User: The target is an Immunity protein 35 domain-containing protein from Betaproteobacteria.

Target sequence: MFSTRDKVMDTISRDAAVQIATAKVHELADAAGDDFALTHEVREIEQGWVFFFNSADFVRTGDYLTALAGNGPLMVLRNGTVIMLPSVEPWEEVIAKMPSRQQAQARQNHSA

Starting minibinder: SKTPEEKFKELWEEYYGDVVEQAYEIVDYLGVDGKEEEAKDFLDKKLVRFLKWKSGLPPSEIDDGLEYFAERAHKILFEYIEEKKQ

Advisor: All structures and binding outcomes here are computed, not measured.

User: The binder's Arg49 forms a salt bridge with target Asp34, hydrogen-bonds to Thr66's backbone and rests against Leu68. Does R49I improve or worsen binding?

Advisor: It greatly worsens predicted binding, and no reliable pose emerges. Isoleucine can supply neither the charge pairing nor the hydrogen bond, which probably explains the loss.

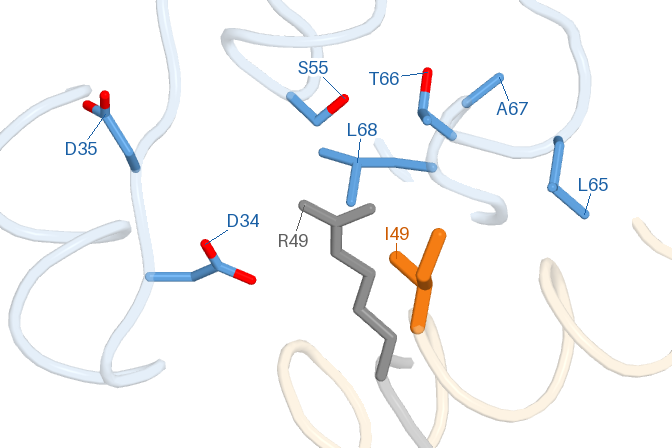
R49I near target Asp34, Thr66 and Leu68, with the old side chain gray, the new orange and target residues blue. Throughout, dashed lines are the polar contacts of just the one model drawn; the text follows the consensus of the predictions, so the two can differ.

User: Binder Asp18 touches target Gly70 and Val88 and hydrogen-bonds to Ser87. Binder Tyr29 meets target Tyr64, while binder Tyr68 has no lasting contact. Explain what D18K+Y29D+Y68F does.

Advisor: It severely impairs modelled binding, leaving the pose uncertain. Reversing the charge at 18 or placing a charge against target Tyr64 could be responsible.

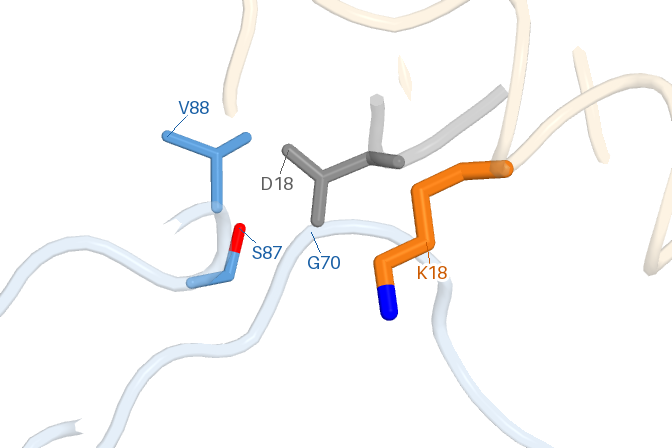
D18K beside target Gly70, Ser87 and Val88.

User: Binder Lys46 hydrogen-bonds to the target backbone at Tyr64, Leu65 and Ala67, and leans on Leu65. I need something at least as good as the working design. Does K46G clear that bar?

Advisor: No, it is predicted to fall short. Gly46 keeps no steady contact, and losing the amine that bonds to backbone carbonyls is the likely cost.

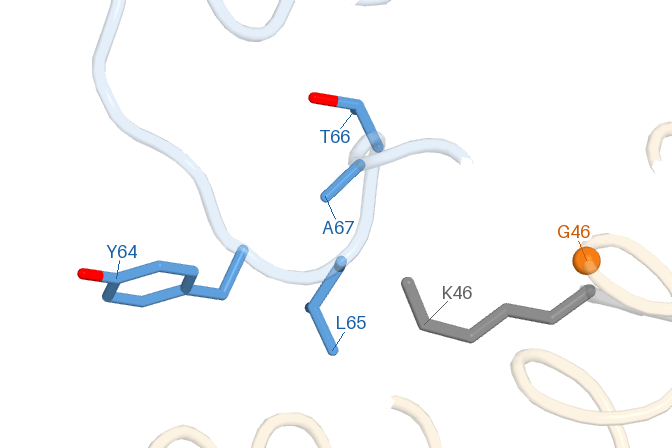
K46G beside target Tyr64, Leu65 and Ala67.

User: Binder Tyr29, Phe42 and Arg49 contact target Tyr64, Leu65 and Asp34, respectively. Briefly: Y29F+F42W+R49L and binding?

Advisor: Predicted binding drops sharply, with no dependable pose. Removing arginine's salt bridge again is a plausible cause, though the other mutations may contribute.

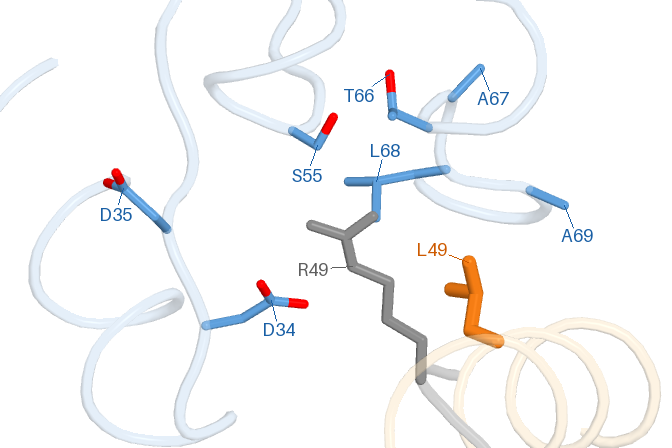
R49L near target Asp34, Thr66 and Leu68.

User: Binder Trp53 nestles against target Phe36, Phe53, Gly70 and Asn71 and hydrogen-bonds to Ala69's backbone. Binder Lys54 bonds to target Gly70's backbone, and binder Gly17 grazes target Val88. Does G17P+W53L+K54R help or hurt?

Advisor: It hurts badly in the prediction, and the binder cannot be placed confidently. Proline may disrupt the first helix, and leucine covers less surface than tryptophan.

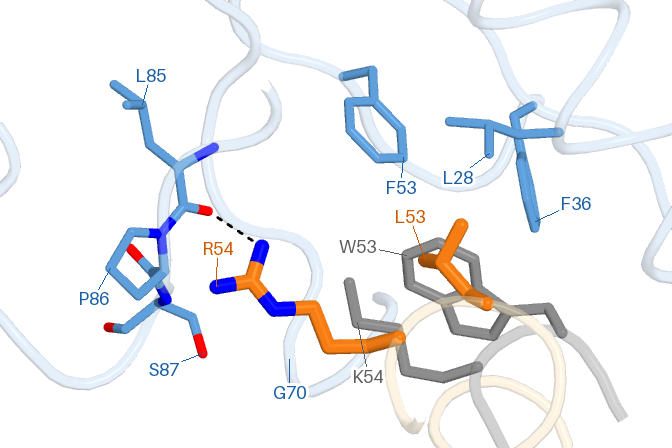
W53L+K54R near target Phe36, Phe53 and Gly70.

User: Binder Lys52 only brushes target Ala32. Explain the effect of K52Y.

Advisor: It impairs computed binding and leaves the pose unresolved. That faint contact doesn't explain the loss.

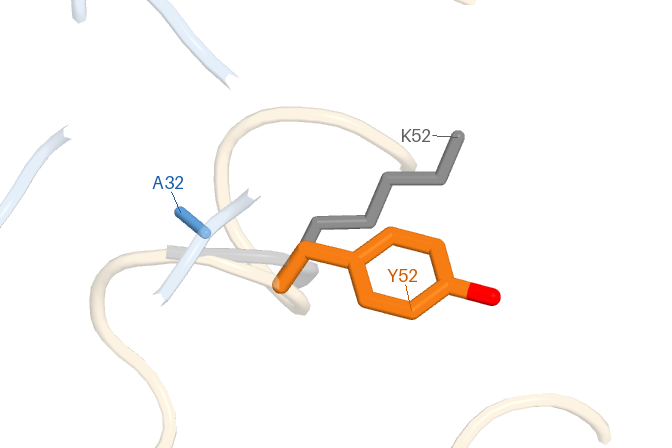
K52Y beside target Ala32.

User: Binder Gln22 touches target Ala69, binder Tyr29 meets target Tyr64, and binder Lys46 holds the target backbone. Does Q22Y+Y29V+K46Y at least match the working design?

Advisor: No, it is predicted to fall far short, without a trustworthy pose. Tyrosine probably cannot reproduce lysine's hydrogen bonds, but any of these mutations could matter.

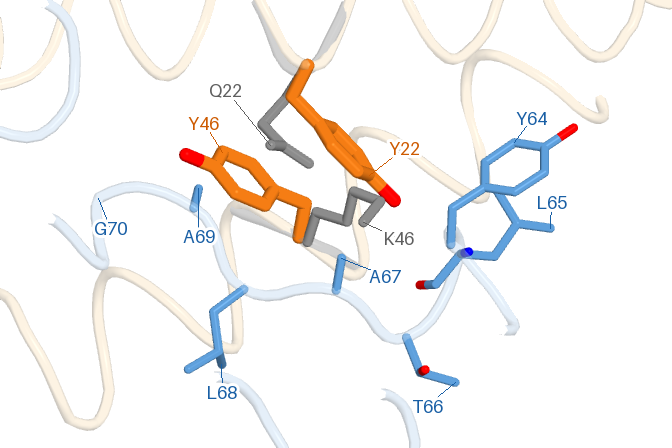
Q22Y+K46Y laid onto the working design's pose, near target Tyr64, Ala67 and Ala69.

User: Binder Tyr29 meets target Tyr64, binder Lys52 skims target Ala32, and binder Lys54 bonds to target Gly70. Briefly: Y29L+K52T+K54L?

Advisor: Much weaker expected binding, and no settled pose. Leucine cannot keep Lys54's hydrogen bond or Tyr29's aromatic contact, and either loss might count.

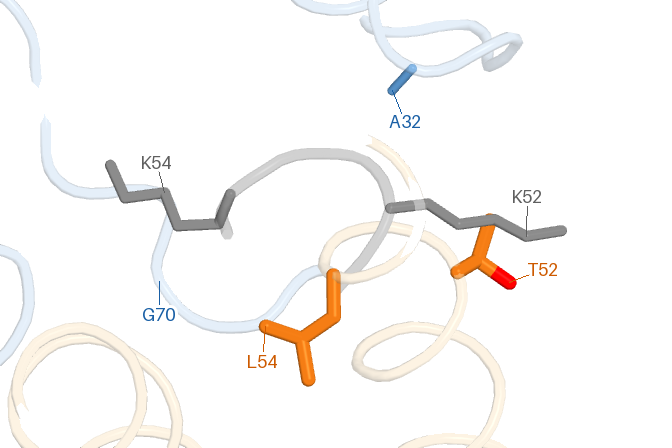
K52T+K54L overlaid on the working design's pose, near target Ala32 and Gly70.

User: Binder Glu21 just reaches target Val88. Does E21K improve or worsen binding?

Advisor: It improves predicted binding and joins the working design. Lys21 hydrogen-bonds to target Ser87's backbone, and binder Phe50 gains contact with target Gly70. Unlike glutamate, lysine can donate a bond to a carbonyl, which likely suits this loop.

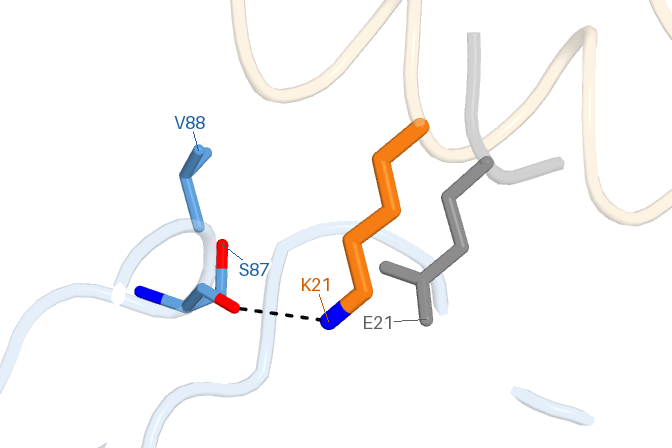
E21K beside target Ser87 and Val88.

User: Binder Lys46 now bonds to the backbone of target Tyr64 and Ala67 and touches Leu65. Explain what K46A does.

Advisor: It weakens modelled binding. Ala46 only grazes target Ala67, though binder Asp18 picks up contact with target Gly70. Helix-friendly alanine loses ground as glycine does, suggesting that lysine's reach and amine are what matter.

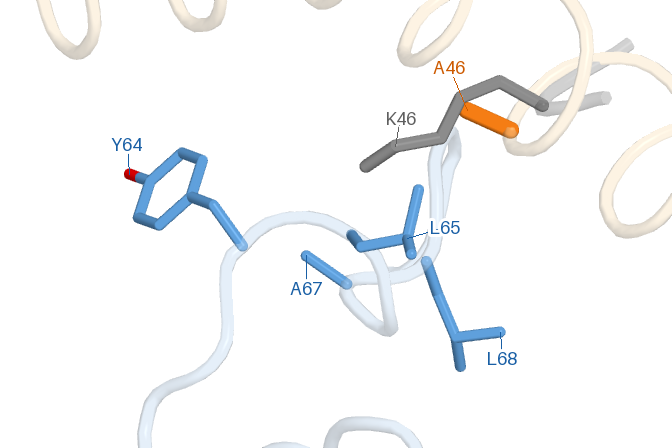
K46A near target Tyr64, Leu65 and Ala67.

User: Binder Phe50 lies against target Ala69 and Gly70. Is F50R at least as good as the working design?

Advisor: No, its predicted binding is far poorer, with no reliable placement. Arginine's charge is probably costly to bury against these small, uncharged residues.

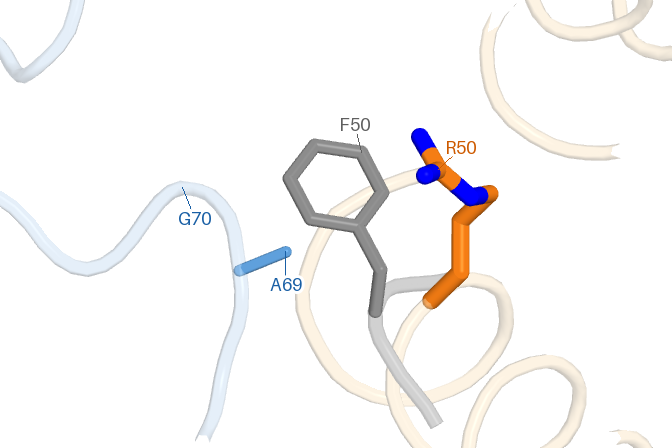
F50R beside target Ala69 and Gly70.

User: Binder Asp18 and Lys21 hydrogen-bond to target Ser87, and binder Glu25 brushes target Tyr64. Briefly: D18N+K21S+E25D?

Advisor: A large predicted loss. Asn18 bonds to target Gly70's backbone instead, Ser21 has no lasting contact, and Asp25 touches and hydrogen-bonds to target Tyr64. These gains apparently cannot make up for releasing target Ser87.

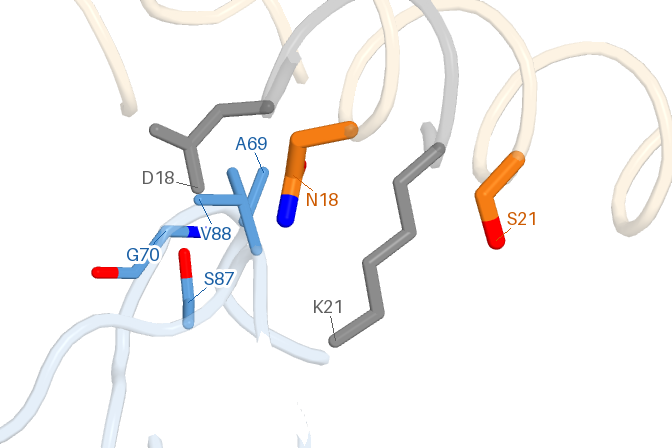
D18N+K21S near target Gly70, Ser87 and Val88.

User: Binder Trp53 sits against target Phe36, Phe53, Gly70 and Asn71 and bonds to Ala69. Does W53L alone improve or worsen binding?

Advisor: It worsens computed binding drastically, leaving no convincing pose. Leucine is hydrophobic too, so this aromatic patch seems to need tryptophan's broad, flat ring.

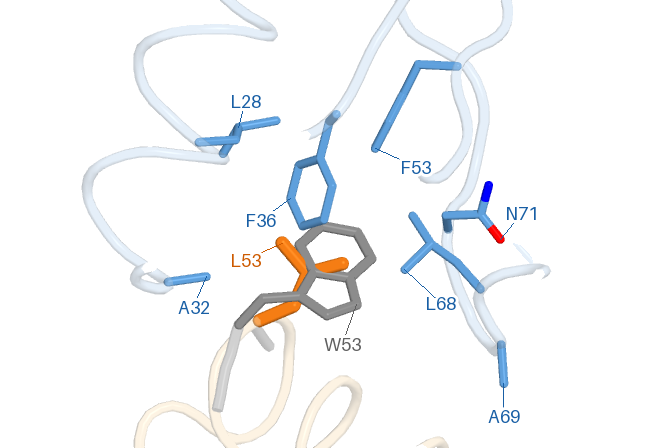
W53L near target Phe36, Phe53 and Asn71.

User: Explain what F50M does, given binder Phe50's contacts with target Ala69 and Gly70.

Advisor: It greatly enhances predicted binding and is carried forward. Met50 rests on target Ala69. Binder Asp18, Ile26 and Trp53 gain contacts with target Gly70, Tyr64 and Leu28, respectively, although Trp53 loses its bond to target Ala69. Flexible, nonpolar methionine may let the surrounding interface settle closer.

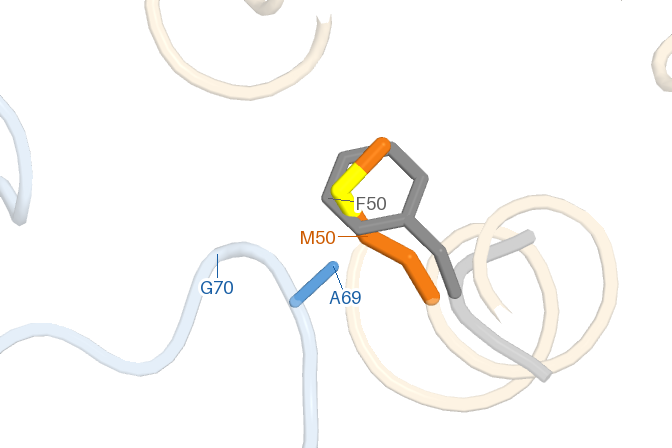
F50M beside target Ala69 and Gly70.

User: Binder Gly17 skims target Val88, binder Met50 touches target Ala69, and binder Trp53 covers the aromatic patch. Does G17P+M50F+W53R meet the new bar?

Advisor: No, it falls far below in the prediction, with an uncertain pose. It undoes the favorable methionine, risks kinking a helix and puts charge against a hydrophobic surface, all plausible costs.

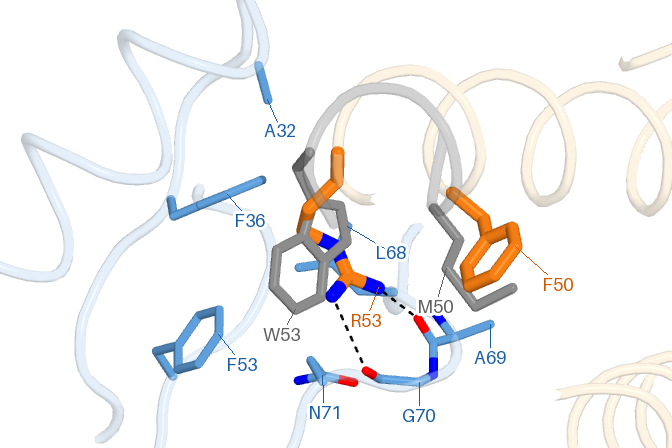
M50F+W53R near target Phe36, Phe53 and Ala69.

User: Binder Asp18 contacts target Gly70 and Ser87, binder Ile26 meets target Tyr64, and binder Trp53 covers that same patch. Briefly: D18Q+I26S+W53Q?

Advisor: It heavily impairs expected binding, and no clear pose remains. Polar replacements at 26 and 53 probably sacrifice hydrophobic packing, though their effects aren't isolated.

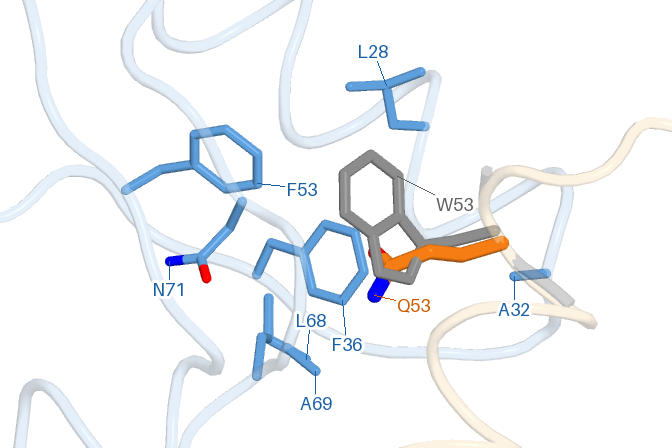
W53Q laid onto the working design's pose, near target Leu28, Phe36 and Phe53.

User: Binder Trp12 has no steady target contact, binder Asp18 touches target Gly70 and bonds to Ser87, and binder Phe42 meets target Leu65. Does W12Y+D18E+F42I improve or worsen binding?

Advisor: It improves modelled binding, and all three mutations enter the working design. Glu18 keeps aspartate's contacts, reaches target Ala69 and hydrogen-bonds to Gly70's backbone. Ile42 still meets target Leu65, and Tyr12 stays unengaged. Binder Lys54 gains packing against target Gly70, while binder Gln22 loses a hydrogen bond to target Tyr64. Glutamate's extra length may help, but no single mutation can be credited.

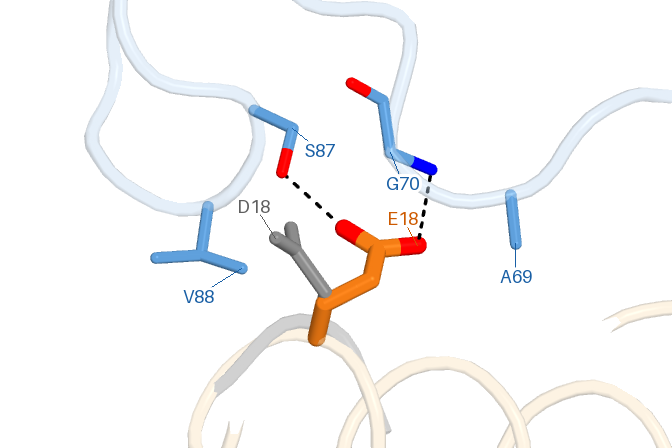
D18E near target Ala69, Gly70 and Ser87.

User: Binder Glu18 touches target Ala69 and bonds to Gly70 and Ser87. Explain what E18Q does.

Advisor: It impairs predicted binding. Gln18 keeps the hydrogen bonds but loses contact with target Ala69. The side chains are similar in size, so the charged carboxylate may simply accept stronger bonds.

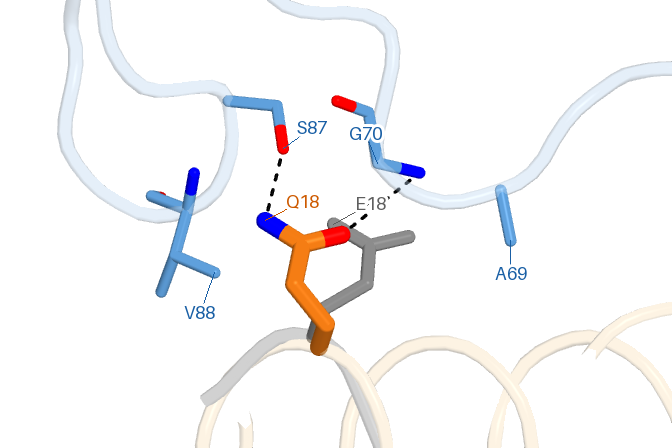
E18Q near target Ala69, Gly70 and Ser87.

User: Which design comes out best, and what does this target want?

Advisor: The best carries W12Y+D18E+E21K+F42I+F50M. Its interface is confidently modelled, and it is predicted to bind far better than the start.

Final sequence: SKTPEEKFKELYEEYYGEVVKQAYEIVDYLGVDGKEEEAKDILDKKLVRMLKWKSGLPPSEIDDGLEYFAERAHKILFEYIEEKKQ

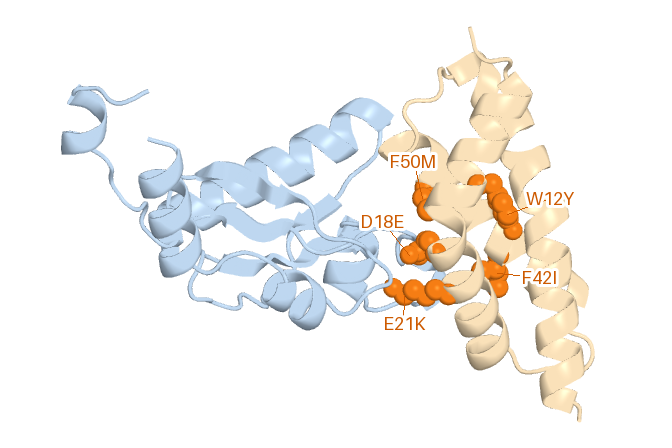
The final complex, with the target pale blue, the binder pale orange and side chains that differ from the start as orange spheres.

On the binder's second helix, the predictions favor tryptophan at 53 against target Leu28, Phe36 and Phe53, and flexible methionine at 50 over target Ala69 and Gly70. Long, positive side chains flank them: arginine at 49 for target Asp34, and lysine at 46 for the target backbone at Tyr64 and Ala67. Binder Lys54 bonds to target Gly70, though it is never varied alone.

On the first helix, they favor an acid at 18, possibly best as glutamate, and lysine at 21, both bonding to target Ser87. Binder Glu25, Ile26 and Tyr29, with Ile42 from the second helix, cover target Tyr64 and Leu65, but their individual importance is less certain.

The predictions argue against shortening Lys46, making 49 hydrophobic, putting arginine at 50 or tyrosine at 52, shrinking Trp53 and neutralizing 18. Proline at 17 is also suspect, though it appears only alongside other mutations.